# Editing a nanobody against a C-type lysozyme inhibitor domain-containing protein

The nanobody covers a surface made mostly of β-strands on a C-type lysozyme inhibitor domain-containing protein from Ideonella. Small alanine and glycine residues leave shallow places in the middle of this surface, beside a pair of tryptophans. Around them lie arginines, lysines and aspartates, several on loops. All the structures here are predictions, and the effect of each edit is inferred from the computed interface rather than measured.

Target sequence: MNRPLLWLALAGLSFAACSGVQASSARYHCEGGLVLQADLTPRAGRVLAGQTWWAVKRLREPAVRYRDDKKIVTLAMMGRRATWQEGNGPVLNCELVQPDFPHKF

Starting nanobody: DVQLVESGGGLVQAGGSLGLSCAASGTISSISYMGWYRQAPGKQREMVATSFDEDSFLYADSAKGRFTISRDNAKNTVYLQMNSLKPEDTAVYYCNYLGRDSNGRFKEYWGQGTQVTVSS

Folding the sequences together gives this model.
């Protein structure tokens, strides 16, 4: 009866560790001069693309991709590279910007 | 449009606890993120904690281990439990909501803020 709580506690610890370590903001510079500011966890996040915020969720697949609820935008992450697409527009190649100053924005 | 009502601020002794709540009403989108920012006098507003869904949370380093964000989706309400409070936690705490407006565009909404004062 109470042994699932121990199992869930280990799973919860994994989420807490990811959540605590994943106070991670990343900035990408993309083709065409677009700047992305991404605040991401393993399940969800938000992306400021230019002046527009997007609330996004991670897709349930091996690839690391995030999309909004209406599937208008896609952020795909591959190490230090990413791609960004809005609607049927071009897929923009993006590169992670090395932080100029840690967590000061 | 979305209205945010914050409550739970006040004066507390160092080492004490406070719980904040923020209820969102109006046109609530099916995907919405809610969180807490704070601003101390003479400082920039900073993120404290954000809830992306019921099990995805983002905490500032200053909040980890002491503060807990939680969310009641049925009430469109986000909570911040603050424990082991320190004088440097003194600030105006603002509720933040990100969701789609009536035109389907993502928009940020901010509460009026609630004062938290931690005395030594």
């Amino acid at each position: 009866m109470n042994r699932p709580l121990l199992w869930l506690a280990l799973a919860g610890l994994s989420f807490a560790a990811c959540s605590g370590v994943q106070a991670s903001s990343a900035r990408y510079h993309c083709e065409g001069g677009l700047v992305l500011q991404a605040d991401l966890t393993p399940r969800a996040g938000r992306v400021l693309a230019g002046q527009t915020w997007w609330a996004v969720k991670r897709l349930r697949e091996p690839a690391v991709r995030y999309r909004d609820d209406k599937k208008i935008v896609t952020l795909a992450m591959m190490g230090r590279r990413a791609t960004w697409q809005e609607g049927n527009g071009p897929v923009l190649n993006c590169e992670l910007v090395q932080p100029d100053f840690p967590h000061k924005f | 449009d979305v209205q945010l009502v914050e409550s739970g601020g006040g004066l507390v002794q160092a080492g004490g606890s406070l719980g904040l709540s923020c209820a969102a009403s109006g046109t609530i989108s099916s995907i919405s993120y809610m969180g807490w920012y704070r601003q101390a006098p003479g400082k920039q507003r900073e993120m404290v904690a954000t809830s992306f869904d019921e099990d995805s949370f983002l905490y500032a380093d200053s909040a980890k281990g002491r503060f807990t964000i939680s969310r009641d989706n049925a009430k469109n309400t986000v909570y911040l439990q603050m424990n082991s409070l320190k004088p440097e936690d003194t600030a105006v705490y603002y509720c933040n909501y990100l969701g789609r407006d009536s035109n389907g565009r993502f928009k940020e909404y901010w509460g009026q803020g609630t004062q938290v004062t931690v005395s030594s």

Residues are numbered sequentially along each chain, without an antibody numbering scheme. Each candidate is made from the best design so far, the parent, and compared with it.

## Candidate 1: L58E and E108G

The binder's Leu58, in CDR2, rests against target Ala23 and Asp39, while Glu108, in CDR3, lies against target Trp53. With glutamate at 58 and glycine at 108, the candidate is predicted to bind far more weakly.

No reliable pose emerges, so there are no new contacts to read. A carboxylate beside Asp39 would probably be repelled, and glycine removes the side chain that met Trp53. Either could be responsible.

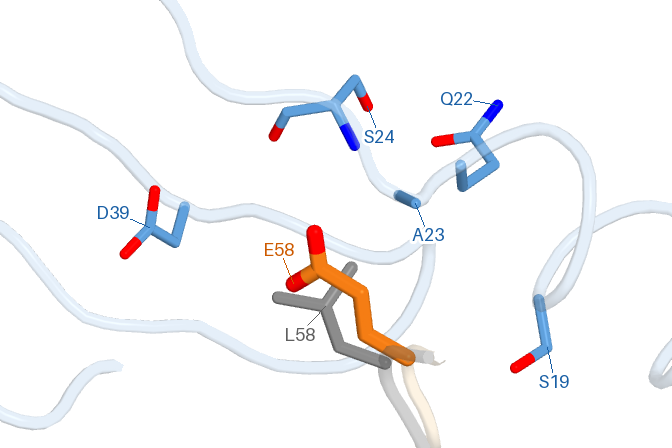
L58E is laid onto the parent's pose near target Ala23 and Asp39, with the old side chain gray, the new one orange and target residues blue. Each close-up shows one of several predicted models, with close polar atoms joined by dashes; the text goes by what most predictions agree on, which may be fewer bonds.

## Candidate 2: I31V and Y33R

Both edits fall in CDR1. Ile31 touches target Ala55, Lys57 and Asp69. Tyr33 hydrogen-bonds to the target backbone at Gly45 and Val56 and lies over Gly45, Arg46 and Ala55. Predicted binding is much worse.

The nanobody has no dependable placement. Valine is only one carbon smaller than isoleucine, so a new positive charge beside target Arg46 is the likelier culprit, though the pair cannot establish that.

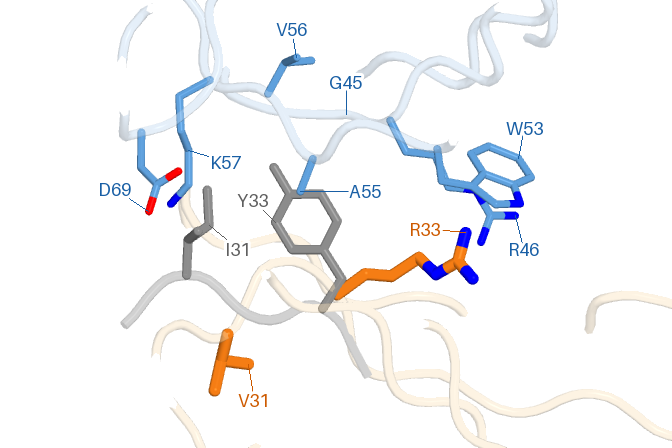
Y33R and I31V are superposed on the parent's pose, with target Gly45, Arg46, Ala55 and Lys57.

## Candidate 3: Y33T and R100Y

Here Tyr33 gives up its ring, and tyrosine replaces CDR3's Arg100, which forms salt bridges with target Asp68 and Asp69 and touches Lys70. The candidate is predicted to bind about as well as the parent, which is kept.

Thr33 touches only target Ala55. Tyr100 hydrogen-bonds to Asp68 and lies against Asp69 and Lys70, while the binder's Ile31 and Leu98 gain contacts with target Val56 and Ala55, respectively. These gains may offset the losses. At least in this combination, both the Tyr33 hydrogen bonds and the Arg100 salt bridges appear dispensable.

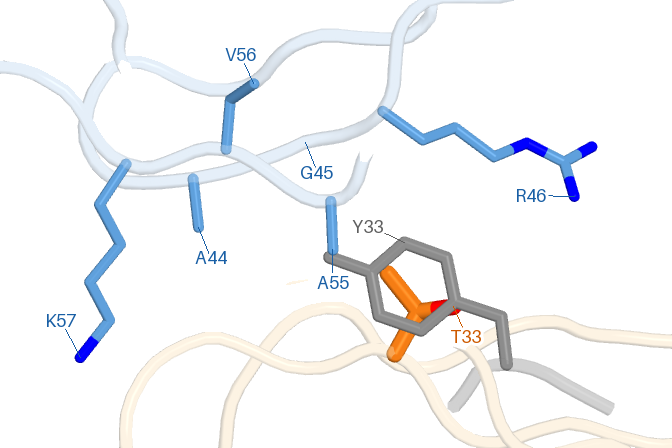
Y33T is shown with target Gly45, Arg46, Ala55 and Val56.

## Candidate 4: D53K and Y59E

In CDR2, Asp53 pairs with target Arg43, whereas Tyr59 has no consistent contact with the target. Changing both gives a design predicted to bind far worse.

Its pose is unresolved. The simplest reading is that lysine turns an attraction to Arg43 into a repulsion, although an indirect effect of Glu59 remains possible.

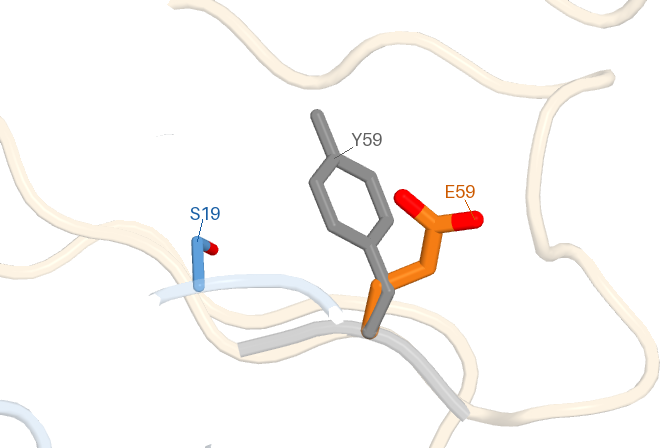
Y59E is placed on the parent's pose, with target Ser19.

## Candidate 5: R100W

This single edit puts tryptophan where the binder's Arg100 meets the target's Asp68, Asp69 and Lys70 loop. The result is predicted to bind much more weakly.

No convincing complex is modelled. Losing the charge may contribute, but tyrosine is tolerated here alongside Y33T, so the larger indole may also fit this polar loop poorly.

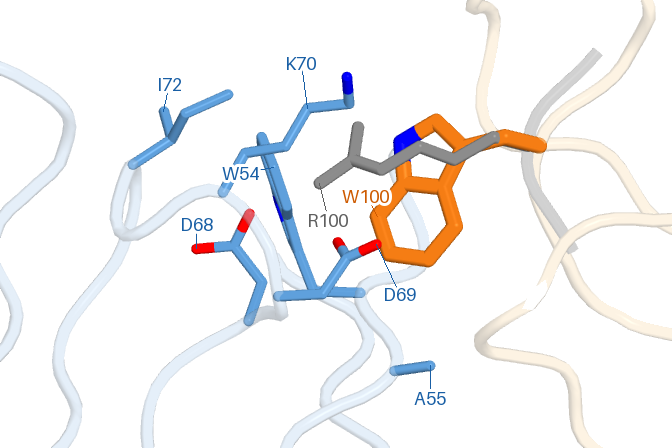
R100W is overlaid on the parent's pose beside target Asp68, Asp69 and Lys70.

## Candidate 6: Y33K and L98D

The binder's Tyr33 and its CDR3 residue Leu98 both touch target Arg46, and Leu98 also contacts Trp53. With both made charged, predicted binding falls steeply.

There is no trustworthy pose to inspect. Lysine would approach Arg46, and aspartate would have to shed water to occupy a leucine's place beside Trp53. Both are plausible costs that cannot be separated here.

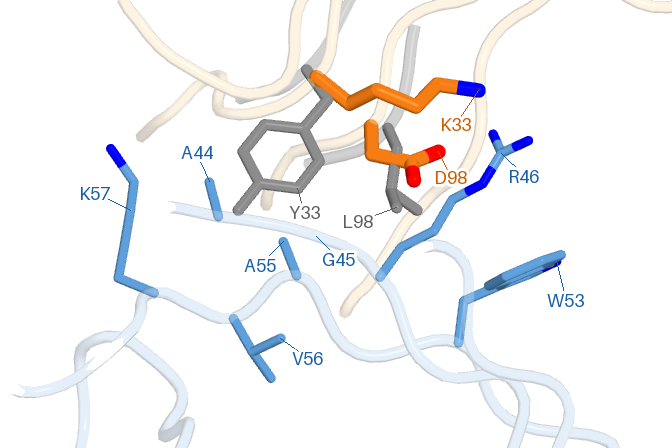
Y33K and L98D are set on the parent's pose near target Arg46, Trp53 and Ala55.

## Candidate 7: F52Q

Phe52, in the binder's CDR2, covers target Thr41, Ala44 and Gly45. The glutamine version is predicted to bind far more weakly.

The complex is too uncertain to assign contacts. These small target residues expose a shallow patch that probably favors a nonpolar cover over a flexible amide.

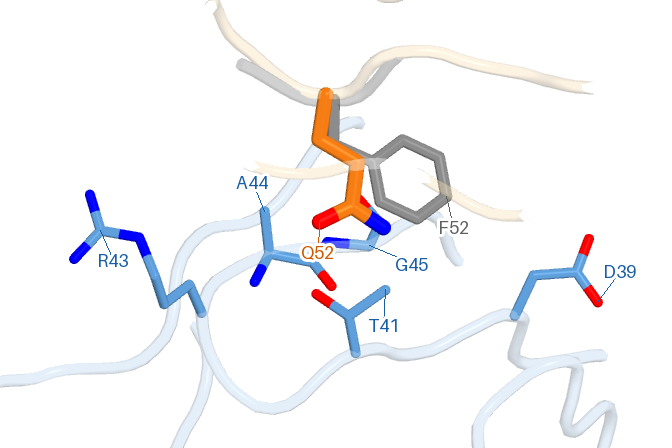
F52Q is laid onto the parent's pose by target Thr41, Ala44 and Gly45.

## Candidate 8: F52H

Histidine keeps a flat ring at binder position 52, where phenylalanine meets that same patch. It too is predicted to bind much worse.

Again the placement is uncertain. A ring alone seems insufficient, and the polarity histidine shares with glutamine is a likely problem.

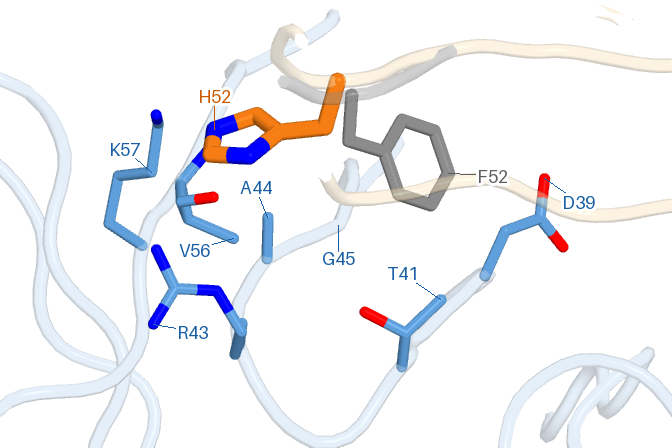
F52H is superposed on the parent's pose near target Thr41, Arg43, Ala44 and Gly45.

## Candidate 9: F52K and D55N

Lysine replaces the binder's Phe52 over the shallow patch, and asparagine neutralizes Asp55, CDR2's second salt-bridge partner for target Arg43. Binding is predicted to be far weaker.

No clear pose results. Both edits make CDR2 less negative beside an arginine, and one also removes nonpolar cover, so both may hurt.

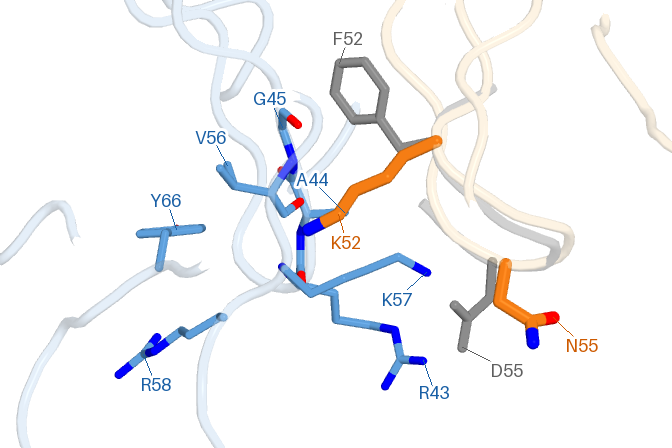
F52K and D55N are placed on the parent's pose, with target Arg43, Ala44 and Gly45.

## Candidate 10: Y33W

A larger aromatic replaces the binder's Tyr33, which hydrogen-bonds to the target backbone at Gly45 and Val56. Predicted binding is essentially unchanged, and the starting design remains the parent.

The pose shifts, and Trp33 lies against target Asp39, Gly45 and Arg46 without those hydrogen bonds. The new packing may compensate, or the bonds may contribute little.

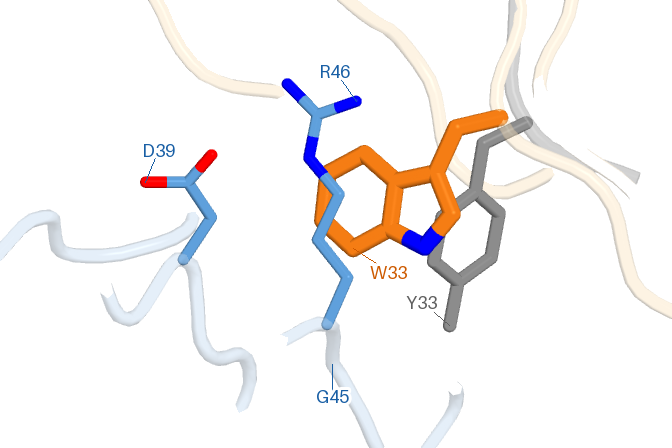
Y33W is shown with target Asp39, Gly45 and Arg46, with the parent laid onto the new pose.

## Candidate 11: F52L

Leucine now replaces the binder's Phe52, the ring over target Thr41, Ala44 and Gly45. This candidate is predicted to bind more tightly and becomes the parent.

The nanobody shifts so that Leu52 meets target Asp39 and Arg46, and Tyr33 loses its contact with Gly45. Among the replacements tried at 52, only leucine is nonpolar. It probably preserves the hydrophobic cover while its smaller size allows a better seating.

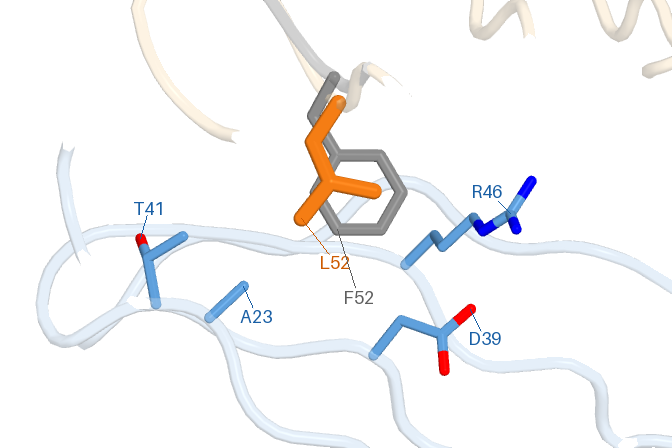
F52L is shown near target Asp39, Thr41 and Arg46, with the previous parent laid onto the new pose.

## Candidate 12: R100Y and E108Q

In the shifted parent, the binder's Arg100 only grazes target Ala55, and Glu108 only brushes target Trp53 and Phe105. The double edit is predicted to bind worse and is dropped.

The pose moves again. Tyr100 rests on Ala55, and Gln108 hydrogen-bonds to Trp53. Elsewhere, binder Tyr33 regains target Gly45, Leu52 trades Arg46 for Thr41, and Asp55 loses a backbone hydrogen bond to target Val21. New contacts at the edited sites may be outweighed by this disturbance of CDR2.

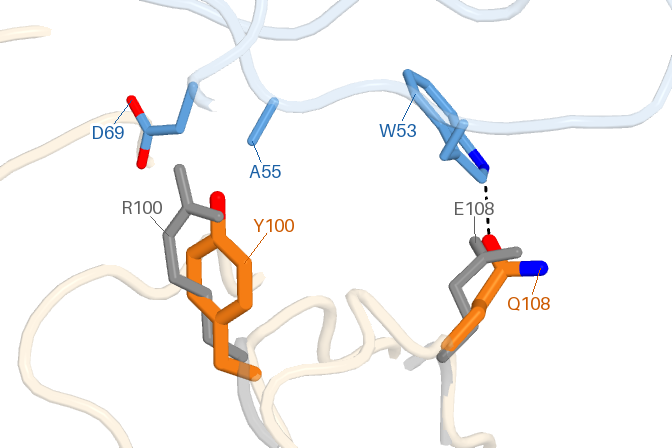
R100Y and E108Q appear with target Trp53, Ala55 and Asp69, with the parent laid onto the new pose.

## Candidate 13: F57V and L58Q

In CDR2, Phe57 lightly touches target Val21 and Ala23, while Leu58 sits against Ala23, Ser24, Ser25 and Asp39. Replacing both is predicted to weaken binding greatly.

No pose can be trusted. Glutamine makes a nonpolar contact polar, echoing L58E, but the loss of the neighboring ring could matter too.

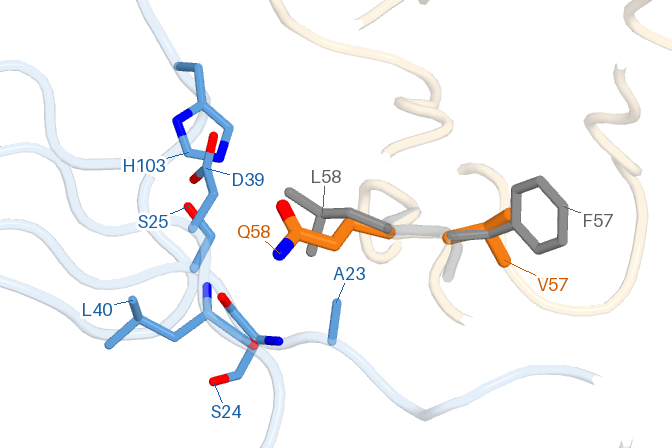
L58Q and F57V are overlaid on the parent's pose near target Ala23, Ser24, Ser25 and Asp39.

## Candidate 14: Y33S and F106M

The binder's Tyr33 now contacts only target Arg46, and Phe106, in CDR3, lies across Trp53, Trp54 and Ala55. With both rings removed, the candidate is predicted to bind far more tightly. Both edits join F52L in the new parent.

Ser33 makes only glancing contact with Arg46 and Ala55, and Met106 keeps Trp54 and Ala55. As the pose shifts, binder Ser30 gains a hydrogen bond to target Asp69 and Ile31 gains Val56 and Lys57, while Leu58 loses Ser24. Less bulk at 33 and more flexibility at 106 may let CDR1 settle closer, but neither edit can be credited alone.

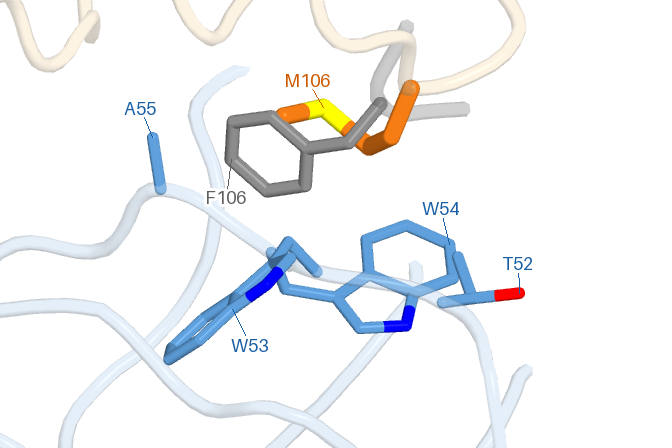
F106M is shown with target Trp53, Trp54 and Ala55, with the previous parent laid onto the new pose.

## Candidate 15: I31V and D55E

The binder's Ile31 touches target Ala55, Val56, Lys57 and Asp69. Its Asp55 lies against target Arg43 in a salt bridge and makes a backbone hydrogen bond with Val21. These conservative edits give a design predicted to bind better, and both are carried forward.

Val31 and Glu55 keep the same partners, so the contacts do not explain the gain. Valine's acceptance here does add to the suspicion that Y33R drives the loss in candidate 2, although the parents differ.

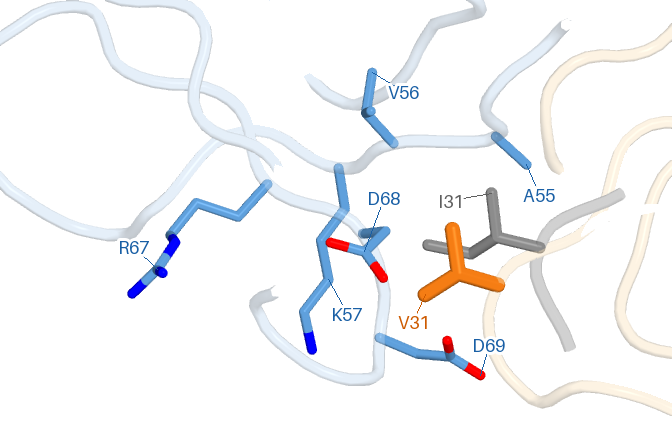
I31V is shown among target Ala55, Val56, Lys57 and Asp69.

## Candidate 16: D53Q and L58N

The binder's Asp53 pairs with target Arg43 and touches Ala44, while Leu58 rests on Ala23 and Asp39. With amides at both positions, predicted binding is far worse, and the parent stands.

The nanobody lacks a reliable pose. Losing a salt bridge and a nonpolar contact together is a likely cause, consistent with the earlier paired edits at these positions.

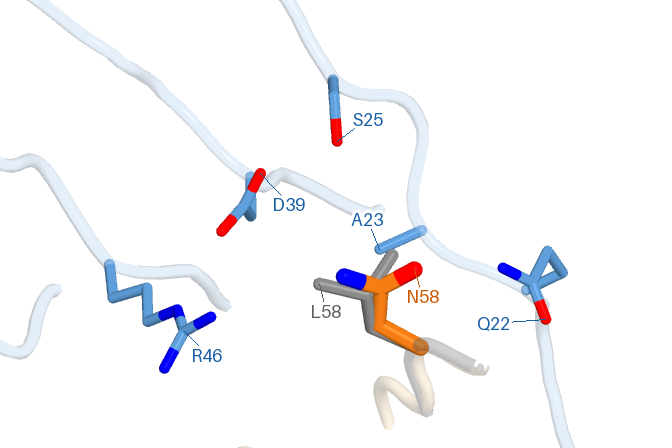
L58N is laid onto the parent's pose near target Ala23, Ser25 and Asp39.

## The final design and what the target favors

The best design is candidate 15, which carries I31V, Y33S, F52L, D55E and F106M. It is predicted to bind far more tightly than the start, with a confidently modelled interface.

Final sequence: DVQLVESGGGLVQAGGSLGLSCAASGTISSVSSMGWYRQAPGKQREMVATSLDEESFLYADSAKGRFTISRDNAKNTVYLQMNSLKPEDTAVYYCNYLGRDSNGRMKEYWGQGTQVTVSS

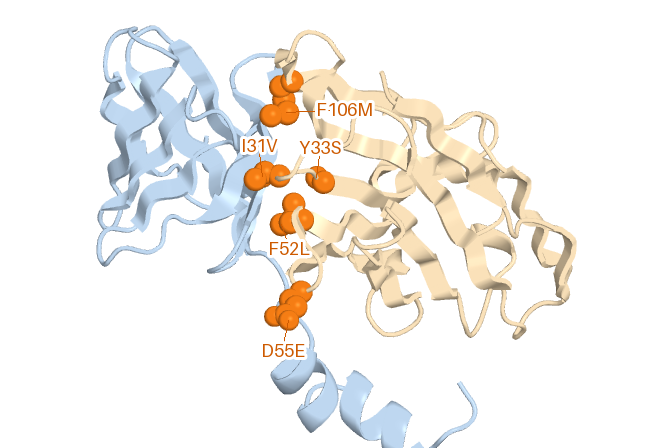
The final complex has the target in pale blue and the binder in pale orange, with side chains that differ from the start as orange spheres.

CDR2 carries much of the interface. The predictions favor a nonpolar side chain at binder position 52, with leucine over target Ala44, Gly45 and Arg46 preferred to phenylalanine, and glutamine and histidine strongly disfavored. They also favor acids at 53 and 55 facing target Arg43, and leucine at 58 against Ala23 and Asp39, though that evidence comes from paired edits. The backbones of binder Glu55 and Phe57 hydrogen-bond to the target's Val21 to Ala23 stretch, Ser56 bonds to Thr41, and framework Tyr37 bonds to Arg46.

Elsewhere, the favored design places moderately sized nonpolar residues, Val31, Leu98 and Met106, along the target's Trp53 to Lys57 strand, with Glu108 against Trp53. Position 33 accepts neutral side chains of varied size and does best as serine together with Met106. Binder Arg100 complements target Asp68 and Asp69. The predictions argue against tryptophan at 100 and, less directly, against positive charge at 33, 52 or 53 near the target's arginines, or polar replacements for the leucines at 58 and 98.